# Mutations in a minibinder against a DUF4258 domain-containing protein

The target was a DUF4258 domain-containing protein from the Parcubacteria group.

Target sequence: MIIFTNHALKRMRERKVSRAQVLETIKNPEIEIVEDGNIKLARRGFAGKSLEVAIENGGNKTIVITLYWL

Starting binder sequence: MSEALREKARELDERAKAVMRALGGRDSEPAKELKQKVQNAIDMLADAQSYDADDEEDVRAAKIEVAQGQKAVDAFEEELRQ

Predicted complex (target, then binder):
């Protein structure tokens, strides 16, 4: 189950990132970086730009914390 | 703690803008690509400067964004030296 915080939804609007792009990055990342606190940075390319999505995995939930173009 | 995070975001923003100025009117493909990456970092860092310190989700996101901004700006400055 993937949950978007209100902050993440705001960033998606501001940065013109679709829900599909976020989900694809999470499900099929090209690069994953594991950070402290059950946080992962998932990265995937779209039309010449790379999207990075910061997620937290906690049991049966994946929380989208933030996202940005690289 | 939250003041330190904003100050770091401001420092990185200033450094990113300096990189953009150093790139100037260069229009090679590598320069265009770097300019886009620098602009993306500037946009991200501007948002990270305005986080609500009383909102745990904002603080958490801002910490991640500033850490990524640090890595990005370091890489931009290194690329300019090449």
């Amino acid at each position: 189950m993937i949950i978007f915080t209100n902050h993440a939804l705001k960033r998606m609007r501001e940065r013109k990132v679709s829900r599909a792009q976020v989900l694809e990055t999470i499900k099929n990342p090209e690069i994953e970086i594991v950070e402290d606190g059950n946080i992962k940075l998932a990265r995937r390319g779209f039309a010449g730009k790379s999207l990075e999505v910061a997620i937290e995995n906690g049991g049966n939930k994946t929380i989208v914390i933030t996202l940005y173009w690289l | 703690m939250s003041e330190a995070l904003r100050e770091k975001a401001r420092e990185l923003d200033e450094r990113a803008k300096a990189v953009m100025r150093a790139l100037g009117g260069r229009d090679s493909e590598p320069a265009k690509e770097l300019k886009q990456k620098v602009q993306n970092a500037i946009d991200m860092l501007a948002d990270a400067q305005s986080y609500d310190a009383d909102d745990e989700e904002d603080v958490r996101a801002a910490k991640i964004e500033v850490a990524q901004g640090q890595k990005a700006v370091d890489a931009f400055e290194e690329e300019l030296r090449q």

All structures and outcomes described here came from computational prediction, not from measurement.

## Trial 1: A72S

What A72S produced, where the target was concerned, was tighter predicted binding. Position 72 lay in the binder's third helix, and neither alanine nor serine made a persistent contact with the target. The mutation added a small hydroxyl group, but the contacts did not explain the gain. A72S was carried forward.

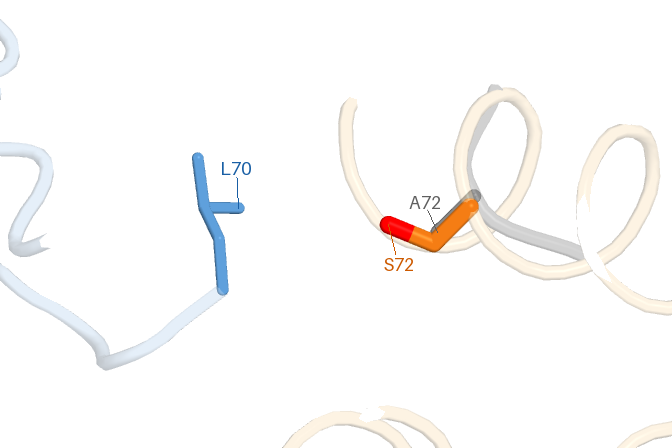
A72S near target L70, with the old side chain in gray, the new one in orange and target residues in blue, as in the other close-ups. Throughout, dashed lines are the polar contacts of just the one model drawn; the description keeps to bonds found in a majority of the models.

## Trial 2: N40E

The outcome of N40E was a loss of predicted binding relative to the best design so far. In the binder's second helix, N40 had rested against target W69 and hydrogen-bonded to the backbone of target L70. Glutamate stayed against W69 and formed a salt bridge with target K49, but the backbone hydrogen bond disappeared. Asparagine's amide can donate a hydrogen bond, whereas a charged carboxylate cannot, and the new ion pair was probably a poor exchange for that bond. N40 was retained.

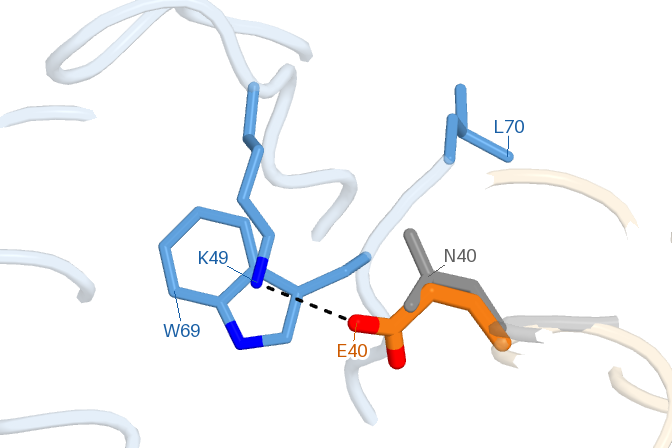
N40E with target K49, W69 and L70.

## Trial 3: I64W+E65N

The outcome of I64W+E65N for modelled engagement of the target was a large loss. Both positions lay in the binder's third helix. I64 had packed against target A54, I65 and T66, while binder E65 had formed salt bridges with target R11 and R15, hydrogen-bonded to T66 and lain against T66 and Y68.

The mutant could not be placed reliably on the target, so its contacts were unknown. Tryptophan may have been too bulky for the isoleucine's site, and asparagine lacked glutamate's charge and reach, but the two effects could not be separated. Both mutations were discarded.

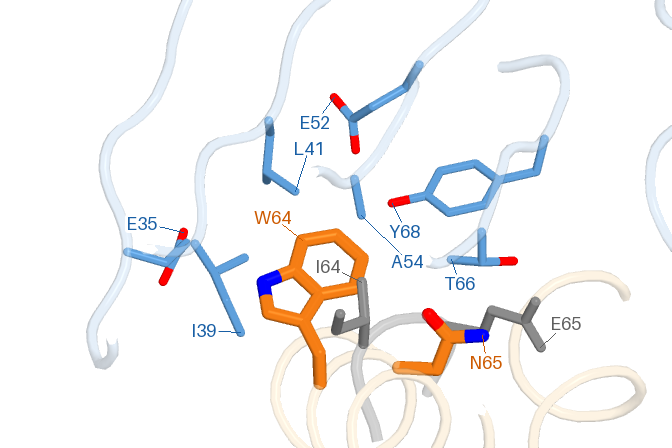
I64W+E65N with nearby target residues, including L41, A54, T66 and Y68.

## Trial 4: E7Q+M44L+Q68R

The thing to know about E7Q+M44L+Q68R is that it strengthened the predicted interaction with the target. Position 7, in the binder's first helix, had no lasting target contact before or after. In the second helix, L44 packed against target Y68 as methionine had. In the third, R68 preserved glutamine's packing against target Y68 and L70 and added a salt bridge with target E52, although it also brought a positive charge near target R43.

The salt bridge was a plausible source of the gain, but no mutation could be credited individually. All three entered the best design so far.

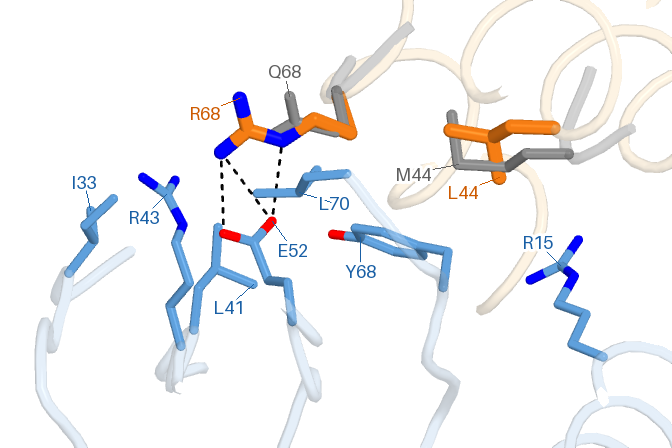
Q68R+M44L with surrounding target residues, including R43, E52, Y68 and L70.

## Trial 5: N40E+E57D+E65M

N40E+E57D+E65M was evaluated for its predicted effect on binding, and the call was strongly unfavorable. Binder E40 still touched target L70 but lost asparagine's backbone hydrogen bond and its contact with target W69. In the third helix, the shorter D57 remained against target T5. Binder M65 kept only the packing against target Y68, giving up glutamate's salt bridges to R11 and R15 and its hydrogen bonds to H7 and T66.

A new salt bridge between binder D47 and target R11 did not make up the difference. Removing the polar network at position 65 probably mattered, although N40E had already been unfavorable alone. None of the three was kept.

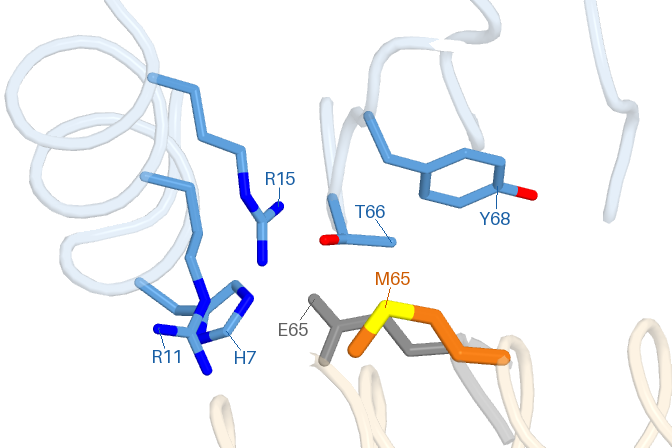
E65M with target H7, R11, R15, T66 and Y68.

## Trial 6: R68K

What R68K produced was weaker predicted binding. Like arginine, lysine at binder position 68 formed a salt bridge with target E52, packed against target Y68 and L70, and sat near the like charge of target R43. The contacts therefore did not account for the loss. Arginine's broad, flat guanidinium group may have suited the site better than lysine's compact amine. R68 stayed.

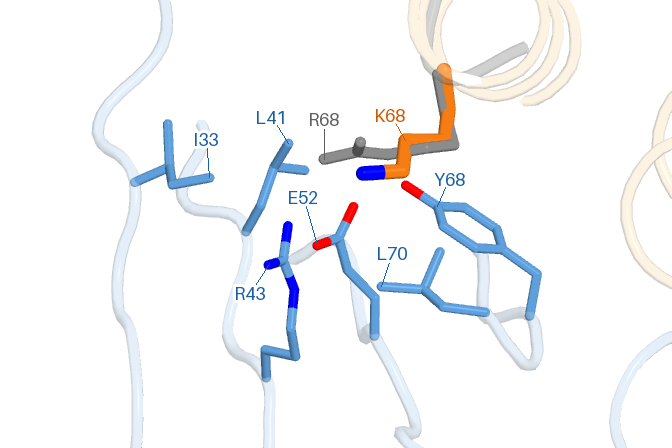
R68K with neighboring target residues, including R43, E52, Y68 and L70.

## Trial 7: E65I

The outcome of E65I was a large loss of predicted binding. Isoleucine touched target Y68 but could not reproduce glutamate's salt bridges with target R11 and R15 or its hydrogen bonds with target H7 and T66. Its neighbors also shifted: binder I64 left target T66, and binder R68 traded target Y68 and L70 for L41. This single mutation suggested that a nonpolar side chain was poorly matched to a site bordered by two arginines. It was rejected.

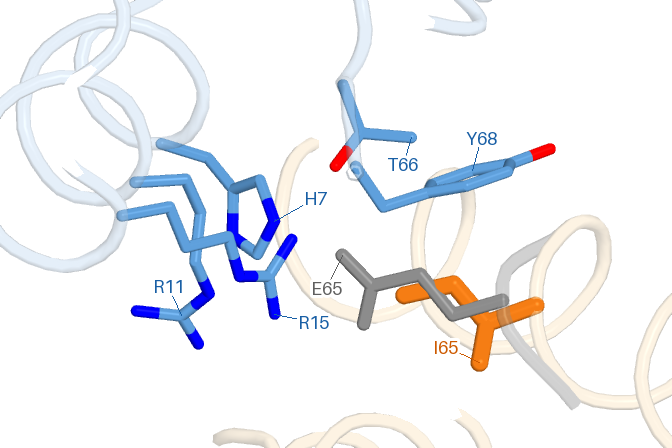
E65I with target H7, R11, R15, T66 and Y68.

## Trial 8: K63P

The outcome of K63P for modelled engagement of the target was an improvement. Neither residue at this third-helix position made a sustained target contact. Elsewhere, binder E57 gained packing against target N6 and a hydrogen bond to the backbone of target H7, while binder I64 lost its contact with target T66 and binder E65 its packing against target Y68.

Proline lacks a backbone amide hydrogen and usually distorts a helix. Here it may have adjusted how the helix met the target, although that explanation was only an inference. K63P was carried forward.

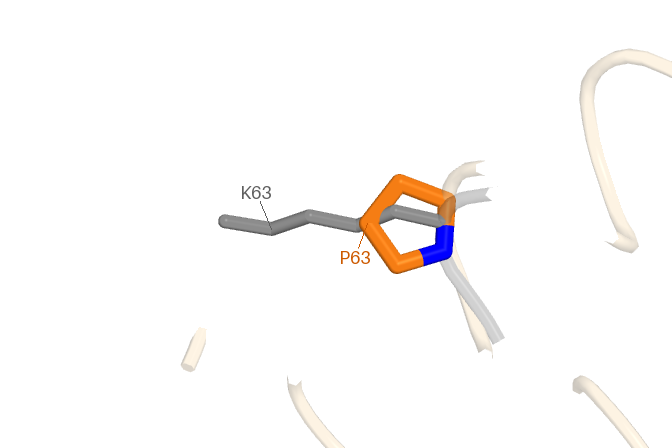
K63P, with no target residue close enough to be drawn.

## Trial 9: A41M

The thing to know about A41M is that it strengthened the predicted interaction. Alanine at this second-helix position had made no regular contact with the target, whereas methionine reached target L70. Binder E65 also recovered its packing against target Y68. The longer, flexible, nonpolar side chain probably helped by covering more of the leucine's hydrophobic surface. A41M joined the best design so far.

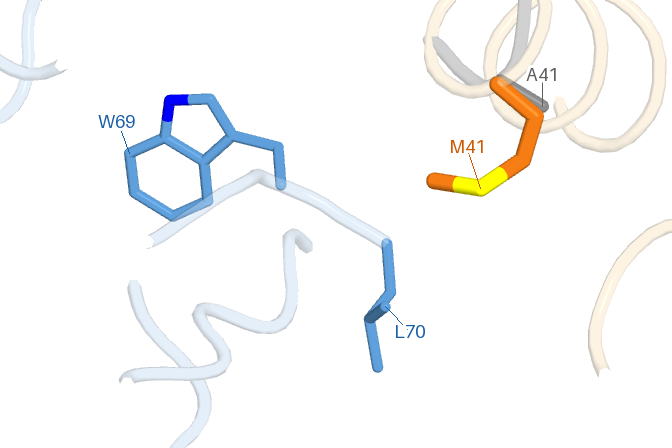
A41M with target W69 and L70.

## Trial 10: S50G

S50G was evaluated for its predicted effect on binding, and the call was neutral. Neither serine nor glycine at this position in the binder's second helix engaged the target consistently, so removing the side chain cost no contact. S50 was retained.

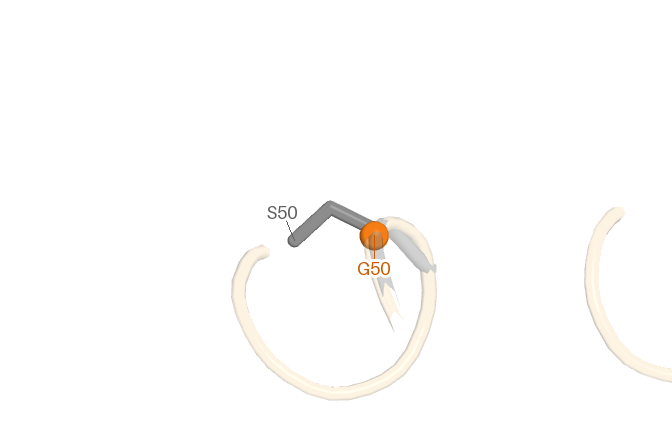
S50G, with no target residue within drawing range.

## Trial 11: K37Q

What K37Q produced was essentially unaltered predicted binding. Lysine in the binder's second helix had lain against target L70, and glutamine did the same. Both have methylene groups that can pack against a leucine, which suggested that the positive charge was not essential. The mutation was not adopted.

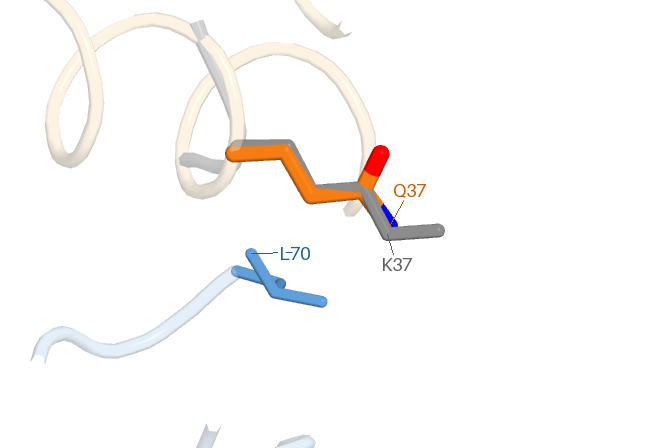
K37Q with target L70.

## Trial 12: K32R+E33K

The outcome of K32R+E33K was no real change in predicted binding. The pair exchanged one basic residue for another and reversed the adjacent charge in the binder's second helix. Neither position had a stable target contact before or after, consistent with the lack of effect. The best design so far was unchanged.

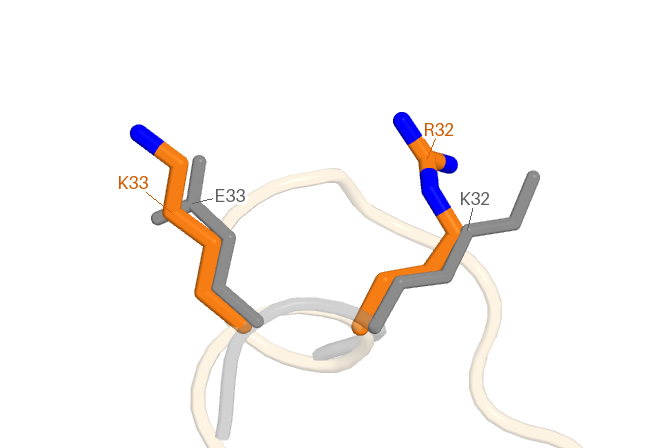
K32R+E33K, with no target residue near enough to be shown.

## Trial 13: K37Q+A46G+A67G

The outcome of K37Q+A46G+A67G for modelled engagement of the target was no appreciable change. Binder Q37 again preserved the contact with target L70. Positions 46 and 67, in the second and third helices, made no persistent target contact as alanine or glycine. Glycine generally destabilizes helices, but no such cost showed in the predicted binding. The set was not carried forward.

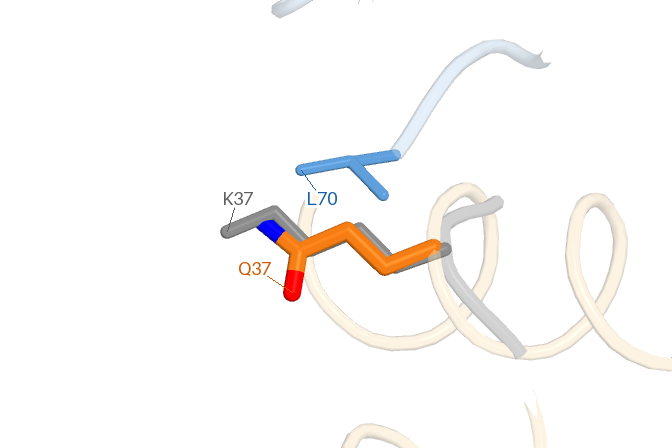
K37Q beside target L70.

## Trial 14: L34F

The thing to know about L34F is that it left the predicted interaction about where it had been. Leucine at this second-helix position had no lasting contact with the target, and the larger aromatic ring gained none. L34 was kept.

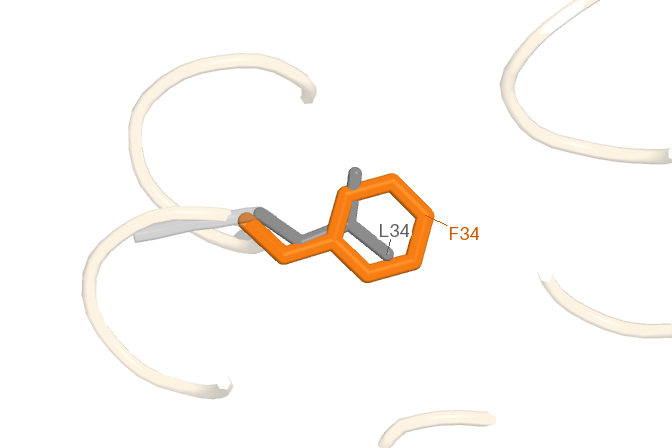
L34F, with no target residue close enough to be drawn.

## Trial 15: D13E+A48V

D13E+A48V was evaluated for its predicted effect on binding, and the call was favorable. Position 13, in the binder's first helix, had no steady contact with either acidic residue. In the second helix, A48 had only grazed target R11, and valine made no consistent contact.

The main differences appeared elsewhere. Binder Y51, in the loop after the second helix, now packed against target H7 and R11 and hydrogen-bonded to target R15. Meanwhile, binder D47 lost its packing against R11, binder E57 its packing against target N6, and binder E65 its hydrogen bond to H7. The newly engaged tyrosine may have outweighed those losses, but which mutation brought it into play was unresolved. Both were carried forward.

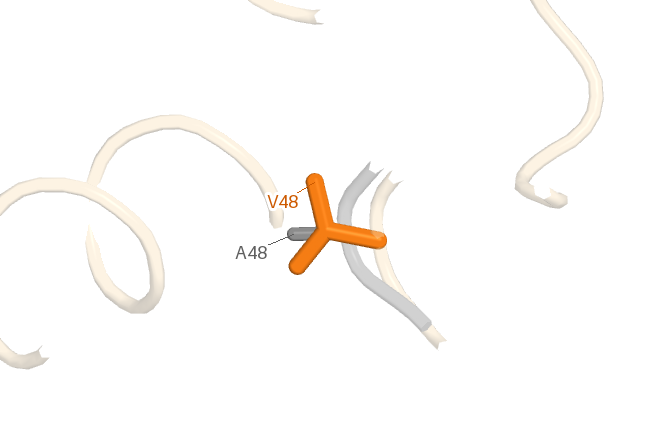
A48V, with no target residue within drawing range.

## Trial 16: L44H+A61L+R68K

What L44H+A61L+R68K produced was much weaker predicted binding. Binder L44 had packed against target Y68, and A61, in the third helix, against target H7 and T66. Binder R68 had paired with target E52 and rested against Y68 and L70.

No trustworthy binding arrangement emerged for the mutant. Histidine made a hydrophobic contact position more polar, leucine may have crowded the space occupied by alanine, and R68K had been unfavorable alone. Their shares of the loss were unknown, and all three were discarded.

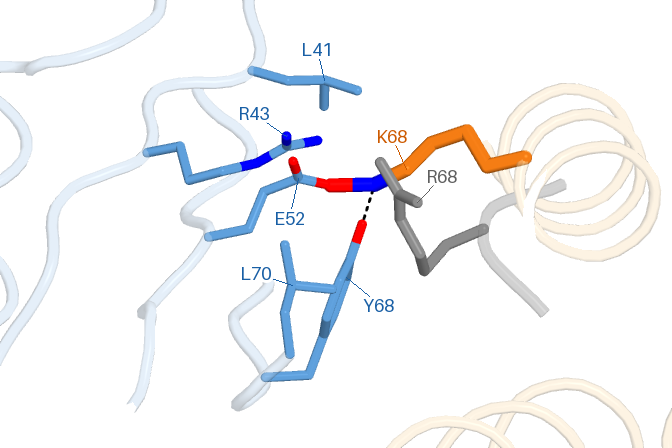
R68K with target L41, R43, E52, Y68 and L70.

## Trial 17: L44A

The outcome of L44A was a large loss of predicted binding. Alanine no longer reached target Y68 and only brushed target R15. Along the same helix, binder K37 lost its contact with target L70, and binder N40 lost both its packing against target W69 and its hydrogen bond to the L70 backbone. A sizeable nonpolar residue at position 44, such as leucine or the original methionine, thus appeared to seat this stretch of helix. L44 was retained.

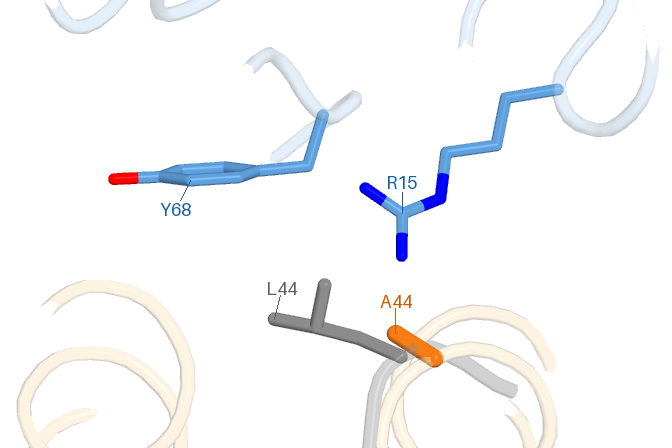
L44A with target R15 and Y68.

## Trial 18: E65L

The outcome of E65L for modelled engagement of the target was a large loss. Leucine preserved glutamate's packing against target T66 and Y68 but not the salt bridge to target R15 or the hydrogen bond to T66. Binder N40 also lost contact with target W69, and binder M41 with target L70. Because the local packing survived, the result suggested that the carboxylate was the important feature, in keeping with every other replacement at position 65. E65L was rejected.

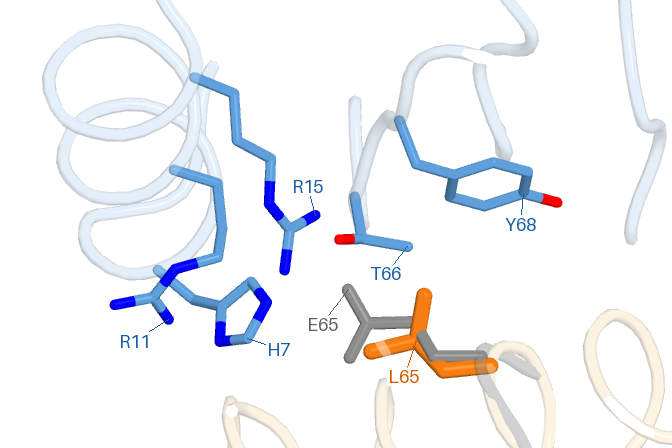
E65L with target H7, R11, R15, T66 and Y68.

## The final design and the target's preferences

The best design overall came from trial 15 and carried E7Q+D13E+A41M+M44L+A48V+K63P+Q68R+A72S. Its predicted binding was far better than that of the starting design, and its interface was modelled with confidence.

Final binder sequence: MSEALRQKARELEERAKAVMRALGGRDSEPAKELKQKVQNMIDLLADVQSYDADDEEDVRAAPIEVARGQKSVDAFEEELRQ

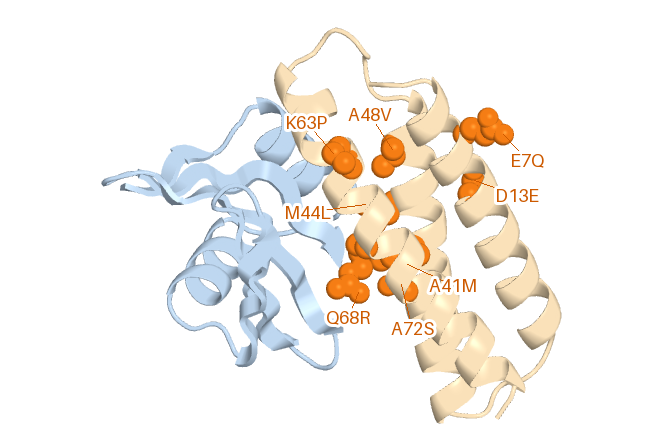
The final complex, with the target in pale blue, the binder in pale orange and the side chains that differ from the start as orange spheres.

The predictions favored a binder that met the target's helical face with acidic and polar groups. Glutamate at binder position 65, pairing with target R15 and hydrogen-bonding to T66, was the clearest preference. Binder D47 and Y51 also engaged R15, and binder E57 and D58 hydrogen-bonded around target N6 and H7, although these four were not tested individually.

Around target Y68, W69 and L70, the predictions favored substantial nonpolar side chains at binder positions 41 and 44, asparagine at 40 for the backbone hydrogen bond, and arginine at 68, paired with target E52. Binder R60 and K71 formed further, untested salt bridges with target E56 and E35. Binder A61 and I64 supplied close packing; enlarging either was unfavorable, but was tried only alongside other mutations.

The changes the predictions most clearly disfavored were removing the carboxylate at binder position 65, truncating position 44, and placing glutamate at 40 or lysine at 68. Mutations outside the interface were often neutral, although S72 and P63 improved predicted binding without any steady contact of their own.